# Designing a minibinder against an adenine-specific methylase

The target is an adenine-specific methylase from an unclassified Caudoviricetes virus, possibly a single domain of it.

Target sequence: MKQAEDQTTIDAFAAPTVASHYQALAPCTLNRVSGKRWLGSETPDDVRSKQRTPKWLFNVLNKRYGGPDGFNLDAAADAENSHCIAHYNEEQNSLLQEWASYEYVFCNPPFDDLNPWVEKAIAECKLGKNVTVAMILPHDVSVAWAHRAIINSAEIIHVISDGKASGRVAFIDPISKKPRKKNNKGTMICIFKSKKKMCKTLYLSRTALEVEGGGEY

Starting binder: MSEEEKIEELQEKTKRNLRRLMRKGALDNVEQYLENVKPYMKYFDEPTLEFLRDIEEKVKELKS

A model of the two together, with the target as the first chain:
């Protein structure tokens, strides 16, 4: 019944690559645009700036925005903590890599320098025809990177309180590997898409999202 | 979900992702994907392993 269709399909699709040109598109040699390099992971502060996504949050975003098969790329993760088989770790420097060929991309970037991550997501969505990037961001709407993210988003989720329990997401600490007891920042999630017509804005409680995502850490 | 169901889903998603990457010509990403699945290959069935070998050979040919 089912046959090895893969062999014939593979040969038909071995076309020239967009990925072979990505080195010229990303200015990987810029030492500092906003004072920090993503590749500076040798200090404890650089490690601590990399909050890990609790499983429930990945699950709900995956369900809502991961397309038919779920997210295909975790753009900022190590193999140990990645939610996807495909990922880019700090040594590889995700900003220099191609995202668009994966089509459905999850990204929880380090929060110490967000501008290049927001611009990367925007650029990748323009390069592909059907690219979706779901990006976790702190809720600080009055700064320049947030302007770019908000204006270019197809959908924004503002994570709020339910009126009793806090709306603050407990991200996983990369050192202790446990949910952090305190998070000083609210969370918004920006959905970038290749085909954006209007921005849809949602206010969803952290507790409701946690239930929808299965509650796992 | 059982461990067997997780492996079957991984096999199918692996094949779909590799087909997509090949179709888009993203050969560096194909190579990285092949490297990333290595820890799971001992659980894959023979048709999937043959598919991975065919992809690996084609990528080497296209990059030579």
């Amino acid at each position: 019944m089912k046959q090895a269709e893969d062999q014939t399909t593979i040969d038909a699709f071995a076309a020239p690559t967009v990925a072979s040109h990505y080195q010229a598109l990303a200015p990987c040699t810029l030492n500092r645009v906003s004072g920090k390099r993503w590749l500076g992971s040798e200090t404890p502060d650089d490690v601590r700036s990399k909050q890990r996504t609790p499983k429930w949050l990945f699950n709900v975003l995956n369900k809502r925005y991961g397309g038919p098969d779920g997210f295909n790329l975790d753009a900022a993760a190590d193999a140990e903590n990645s939610h996807c088989i495909a990922h880019y770790n700090e040594e590889q420097n995700s900003l220099l890599q191609e995202w668009a060929s994966y089509e459905y991309v999850f990204c929880n970037p380090p929060f110490d320098d967000l501008n290049p991550w927001v611009e990367k997501a925007i650029a990748e969505c323009k390069l592909g025809k059907n690219v979706t990037v779901a990006m976790i961001l702190p809720h600080d709407v009055s700064v320049a990177w947030a302007h770019r993210a908000i204006i270019n988003s197809a959908e924004i989720i503002h994570v709020i309180s339910d009126g009793k329990a806090s709306g603050r997401v407990a991200f996983i600490d990369p050192i202790s590997k446990k949910p952090r007891k305190k998070n000083n920042k609210g969370t918004m999630i920006c959905i970038f898409k290749s085909k954006k017509k209007m921005c849809k804005t949602l206010y969803l409680s952290r507790t409701a999202l946690e239930v929808e995502g299965g509650g796992e850490y | 979900m059982s461990e067997e169901e997780k492996i079957e889903e991984l096999q199918e998603k692996t094949k779909r992702n590799l087909r997509r990457l090949m179709r888009k010509g993203a050969l560096d990403n194909v190579e990285q994907y092949l490297e990333n699945v290595k820890p799971y290959m001992k659980y894959f069935d023979e048709p999937t392993l043959e598919f991975l070998r065919d992809i690996e050979e084609k990528v080497k040919e296209l990059k030579s």

All structures and binding changes here are computed predictions, not measurements.

## Binder helices 1 and 3

Q: Binder Leu21, in helix 1, rests against target Ser101 and Tyr102. What does changing leucine 21 to alanine do?

A: It is predicted to weaken binding greatly, and no reliable docked arrangement emerges. Alanine probably leaves too little nonpolar surface against the tyrosine ring.

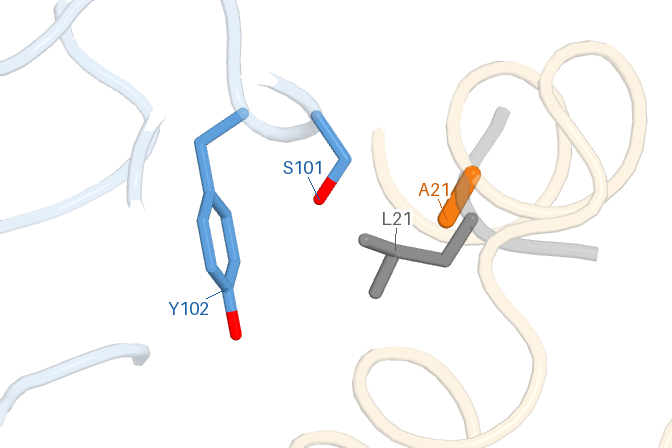
Leucine 21 to alanine near target Ser101 and Tyr102, with the old side chain gray, the new one orange and target residues blue. In every panel, a dashed line is a polar contact in that particular model; the text follows the consensus of the predictions, so the two can differ.

Q: Binder Arg20 lies against target Glu103 and forms a salt bridge with it. What about arginine 20 to alanine?

A: Computed binding drops sharply. Ala20 makes no lasting target contact, and binder Asn29 loses its hydrogen bond to target Glu98. A methyl group seems too short to cover this patch.

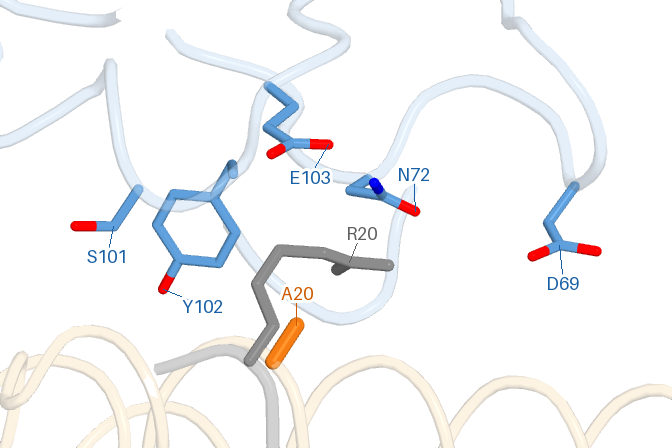
Arginine 20 to alanine, with target Asp69, Tyr102 and Glu103.

Q: Binder Ile55, in helix 3, has no consistent target contact. How does isoleucine 55 to leucine fare?

A: Predicted affinity is essentially unchanged. The binder shifts and its Arg20 gains a salt bridge to target Asp69, but Leu55 stays out of the interface.

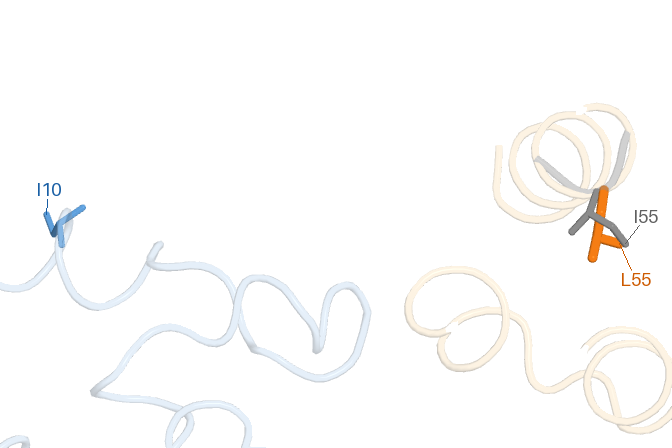
Isoleucine 55 to leucine, with target Ile10.

Q: Binder Lys24 touches target Ser101 and pairs with the charge of Glu103. What follows from lysine 24 to threonine?

A: Predicted affinity is lower. Threonine touches target Val18 and hydrogen-bonds to Ser101, which apparently cannot replace the salt bridge. Binder Asn29 also loses its bond to target Glu98.

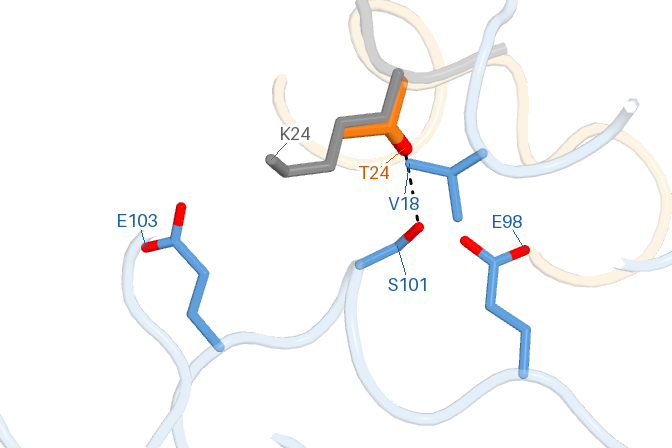
Lysine 24 to threonine, with target Val18, Ser101 and Glu103.

Q: Binder Lys13 hydrogen-bonds to the backbone of target Asp69 and Phe71 and leans on Asp69 and Asn72. What happens with lysine 13 to phenylalanine?

A: The calculation strongly disfavors it. The ring meets target Val18 and Asp69, and the binder moves, drawing its Tyr40 off target Ile85. This loop likely needs a hydrogen-bond donor, which phenylalanine's side chain lacks.

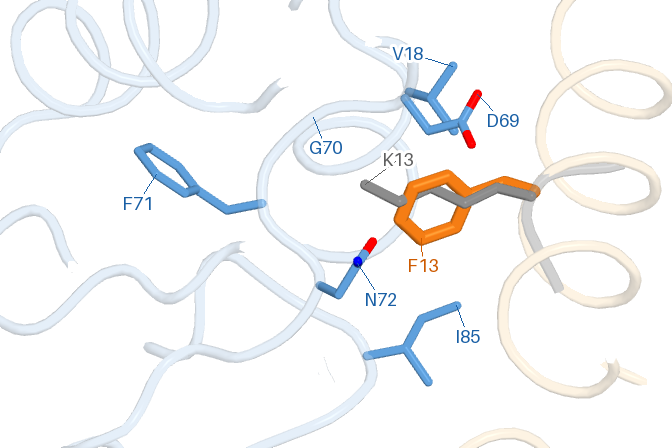
Lysine 13 to phenylalanine, overlaid, with target Val18, Asp69, Phe71 and Asn72.

Q: Binder Ile55 still sits clear of the target. What does isoleucine 55 to aspartate do?

A: Computed binding stays about level. The binder shifts, but Asp55 also makes no lasting contact, which probably explains why even a charge matters so little.

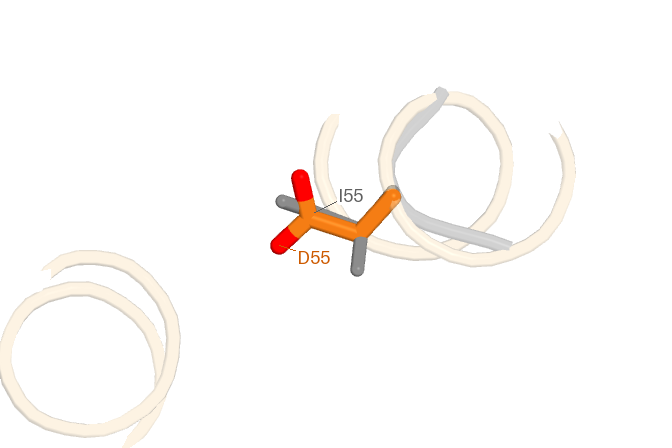
Isoleucine 55 to aspartate, overlaid, with no target residue close enough to draw.

Q: Binder Asn17 sits against target Asn72. What comes of asparagine 17 to valine?

A: It is predicted to strengthen binding, and this design replaces the start as the incumbent, the best so far. Valine keeps the contact with target Asn72 and adds Tyr102, whose ring plausibly prefers a nonpolar neighbor.

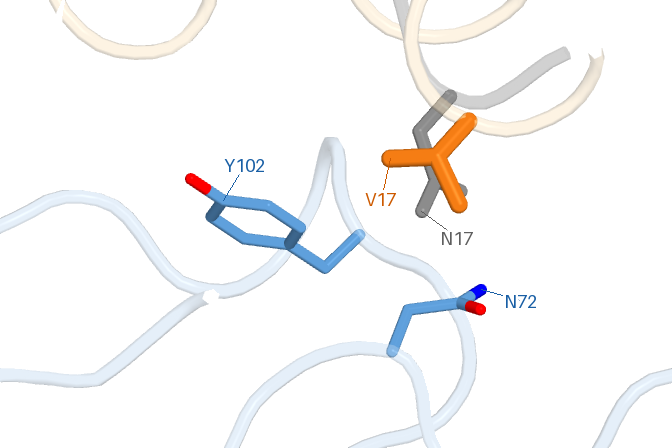
Asparagine 17 to valine, with target Asn72 and Tyr102.

## The target loop from Ile85 to Tyr88

Q: Binder Gln32, in helix 2, hydrogen-bonds to target Gln92. What is the effect of glutamine 32 to histidine?

A: Computed binding rises substantially, and the mutation joins Val17 in the incumbent. Histidine bonds to the backbone of target His87 and lies against Tyr88, so its polar ring seems to supply both bonding and packing. Binder Lys13 gains bonds to target Asn72 and the Gly70 backbone, and binder Asn29 to the target's Glu98 backbone. Binder Asn36 gives up its bond to the backbone of target Ile85, and binder Tyr40 its packing there.

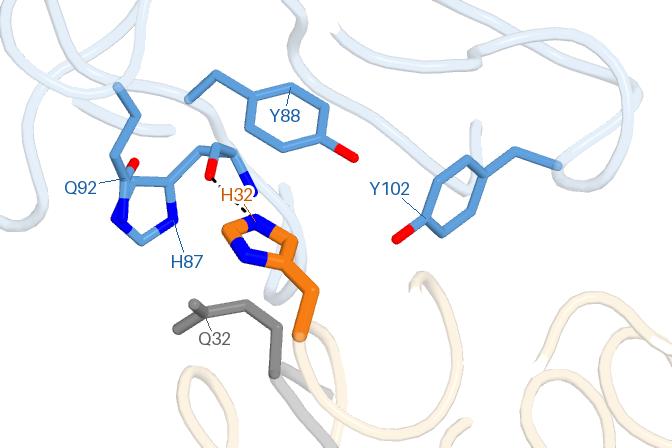
Glutamine 32 to histidine, with target His87, Tyr88 and Gln92.

Q: Binder Leu10, in helix 1, contacts target Ile85. How does leucine 10 to phenylalanine compare with the incumbent?

A: Predicted affinity falls. Phenylalanine still reaches target Ile85, but the binder moves and its Lys13 loses hold of target Gly70 and Asn72. The ring may be too bulky.

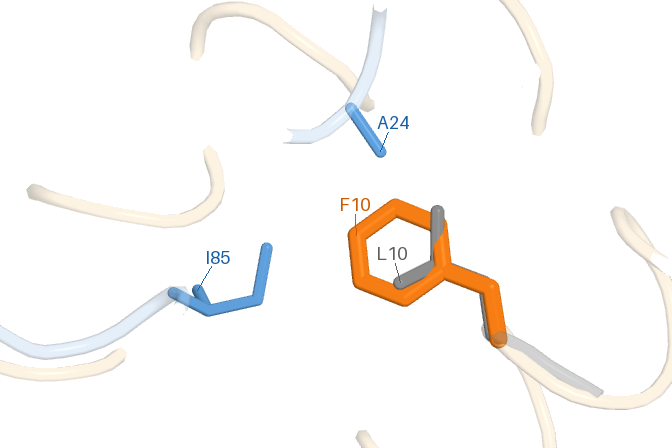
Leucine 10 to phenylalanine, overlaid, with target Ala24 and Ile85.

Q: Binder Tyr33, in helix 2, covers target Ile85 and Ala86. What about tyrosine 33 to aspartate?

A: This step is heavily disfavored by the calculation, which finds no dependable placement for the binder. A short, charged side chain is probably a poor cover for these nonpolar residues.

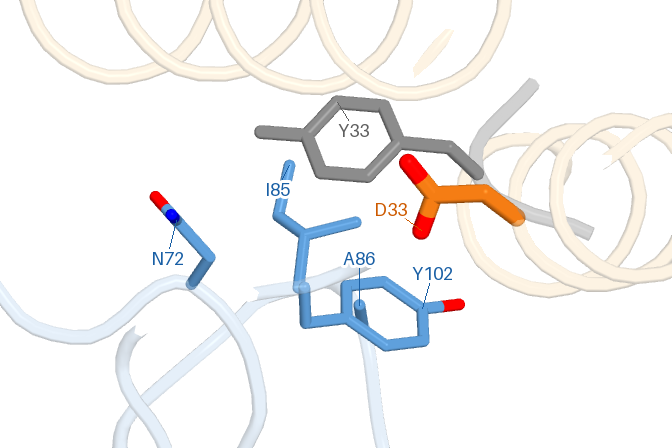
Tyrosine 33 to aspartate, with target Ile85 and Ala86.

Q: Binder Asn36 now lies along target Ile85, Ala86 and His87, bonding to the His87 backbone. What does asparagine 36 to glutamate bring?

A: Predicted affinity is much lower. Glutamate keeps target Ile85 and Ala86 but loses His87, and the shifted binder's Val37 leaves target Ile85. The longer, charged side chain likely cannot reproduce the amide's backbone bond.

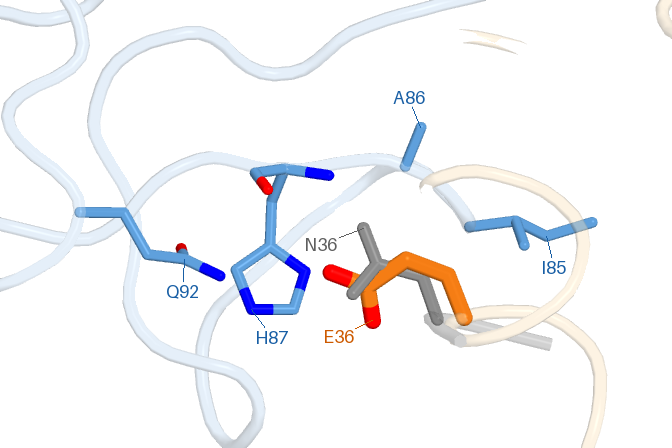
Asparagine 36 to glutamate, with target Ile85, Ala86 and His87.

## Around target Tyr102 and Ile85

Q: Binder Leu21 still meets target Ser101 and Tyr102. What happens with leucine 21 to phenylalanine?

A: Computed binding goes down steeply. The ring keeps only target Tyr102, and the binder shifts. Its His32 gains a bond to that tyrosine, but its Lys13 loses target Gly70 and Asn72. Given the alanine result, this site appears to need a particular size and shape.

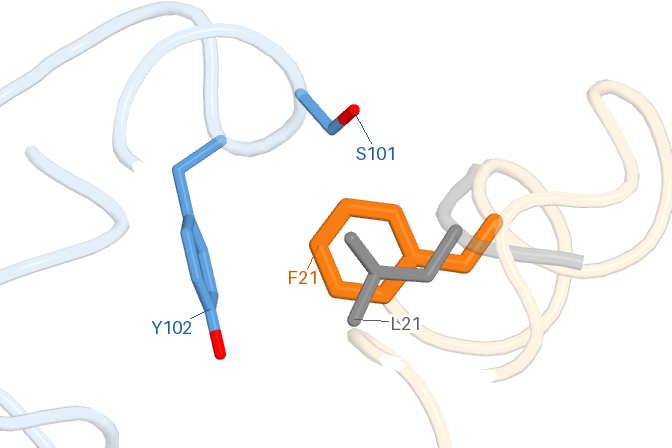
Leucine 21 to phenylalanine, with target Ser101 and Tyr102.

Q: Binder Leu10 remains against target Ile85. How does leucine 10 to isoleucine fare?

A: The calculation shows no clear preference, so leucine stays. Isoleucine makes the same contact, presumably because it is similar in size and equally nonpolar.

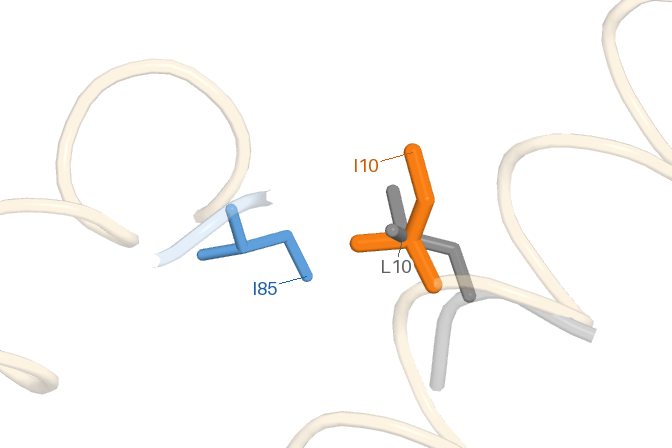
Leucine 10 to isoleucine, with target Ile85.

Q: Binder Tyr33 spans target Ile85 and Ala86. What follows from tyrosine 33 to histidine?

A: The mutation is predicted to weaken binding markedly. Histidine reaches only target Ile85, and binder Lys13 loses its bonds to target Gly70 and Asn72. Like aspartate, it may be too small and polar to cover the patch.

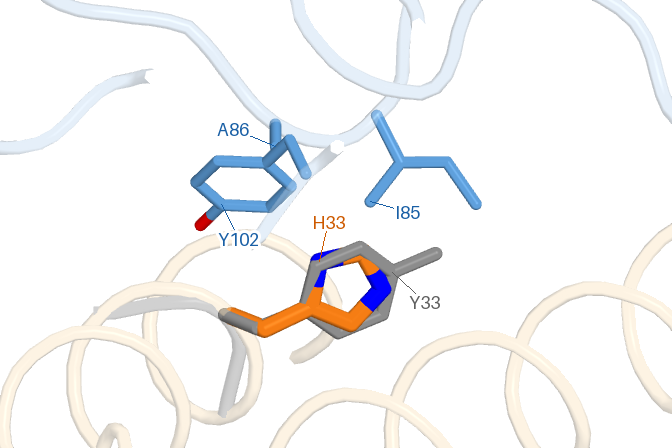
Tyrosine 33 to histidine, overlaid, with target Ile85, Ala86 and Tyr102.

Q: Binder Asn29, in helix 2, hydrogen-bonds to target Tyr88, Glu98 and Ser101 and touches Tyr102. What does asparagine 29 to tryptophan do?

A: Predicted affinity is far lower. Tryptophan still bonds to target Tyr88 and the Glu98 backbone, and its own backbone bonds to Tyr102, but the bonds to Ser101 and the Glu98 side chain disappear. Its bulk probably displaces the binder, whose Lys13 and Val17 stop packing against target Asn72.

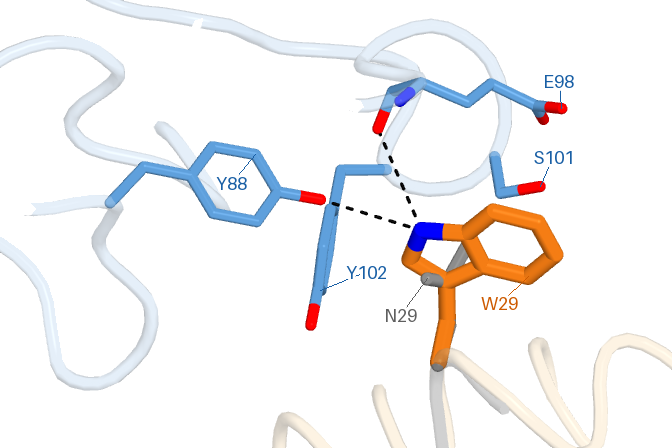
Asparagine 29 to tryptophan, overlaid, with target Tyr88, Glu98, Ser101 and Tyr102.

## Target Ser101 to Glu103, and Ile85

Q: Binder Arg20 now forms salt bridges with target Asp69 and Glu103 and lies against the latter. What about arginine 20 to leucine?

A: Computed binding goes up, and Leu20 enters the incumbent. The salt bridges are gone, but leucine fits against target Tyr102 and Glu103. Together with the alanine result, this suggests that covering the surface matters more here than charge.

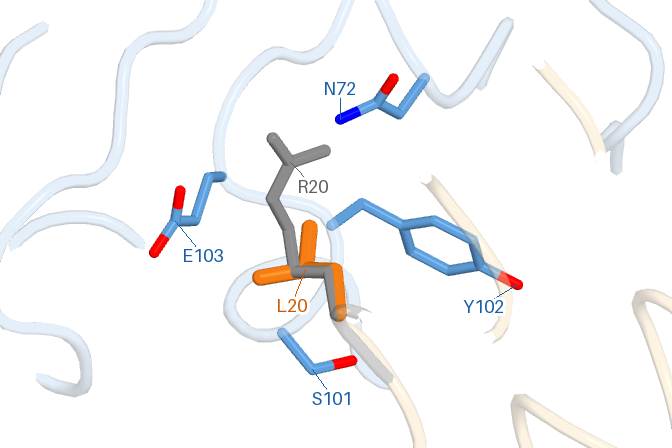
Arginine 20 to leucine, overlaid, with target Tyr102 and Glu103.

Q: Binder Tyr40, in helix 2, only grazes target Ile85. What comes of tyrosine 40 to leucine?

A: Predicted affinity hardly moves, and the incumbent stands. Leucine settles against target Ile85 as the binder shifts. The contacts do not explain why this brings no gain.

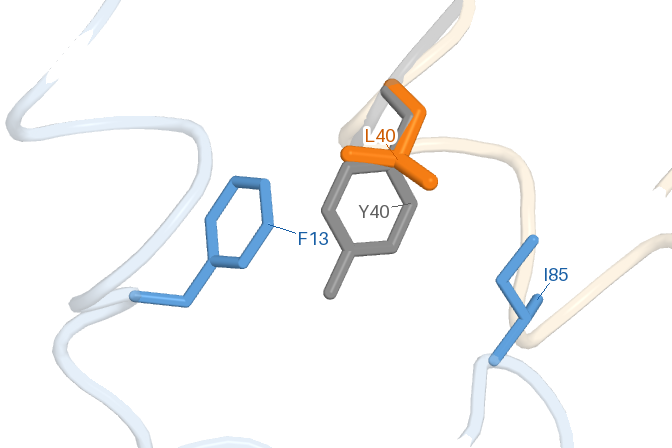
Tyrosine 40 to leucine, overlaid, with target Phe13 and Ile85.

Q: Binder Leu21 sits within helix 1, against target Ser101 and Tyr102. What is the effect of leucine 21 to proline?

A: The calculation strongly disfavors it and yields no trustworthy complex. Proline removes leucine's reach and, lacking a backbone NH, may also distort the helix.

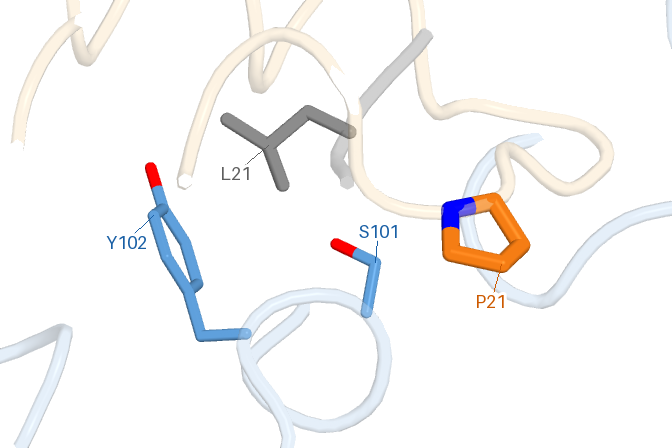
Leucine 21 to proline, overlaid on the incumbent, with target Ser101 and Tyr102.

## What the target wants from a binder

The best design carries asparagine 17 to valine, glutamine 32 to histidine and arginine 20 to leucine. Its modelled interface is confident, and its predicted affinity is far higher than the starting binder's.

Final binder: MSEEEKIEELQEKTKRVLRLLMRKGALDNVEHYLENVKPYMKYFDEPTLEFLRDIEEKVKELKS

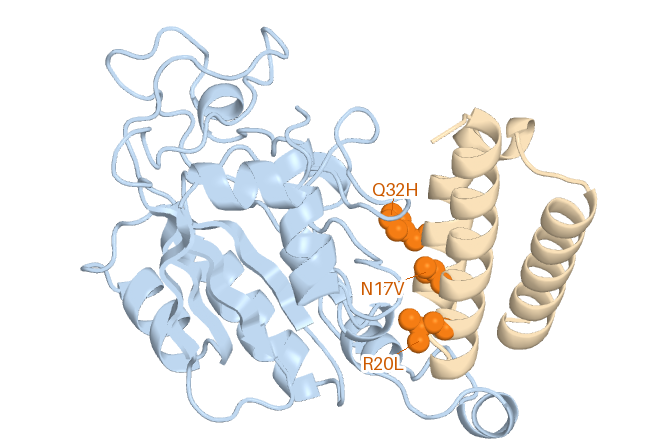
The final complex, with the target pale blue, the binder pale orange and the changed side chains as orange spheres.

The predictions favor medium-sized aliphatic side chains around target Tyr102, supplied by binder Val17, Leu20 and Leu21. At target Ile85, they favor leucine or isoleucine at binder position 10 and the broad ring of binder Tyr33, which also covers target Ala86.

The favored polar contacts are specific. Binder Lys13 bonds to the target loop from Asp69 to Asn72, and binder Lys24 pairs with target Glu103. Compact binder Asn29 links target Tyr88, Glu98 and Ser101. Binder His32 and Asn36 hold the backbone of target His87, with His32 also resting on target Tyr88.

Binder positions 40 and 55 tolerate the mutations tried. The predictions argue against introducing large rings at binder positions 10, 13, 21 and 29, shortening 20 or 21 to alanine, and placing proline at 21, threonine at 24, smaller polar residues at 33 or glutamate at 36.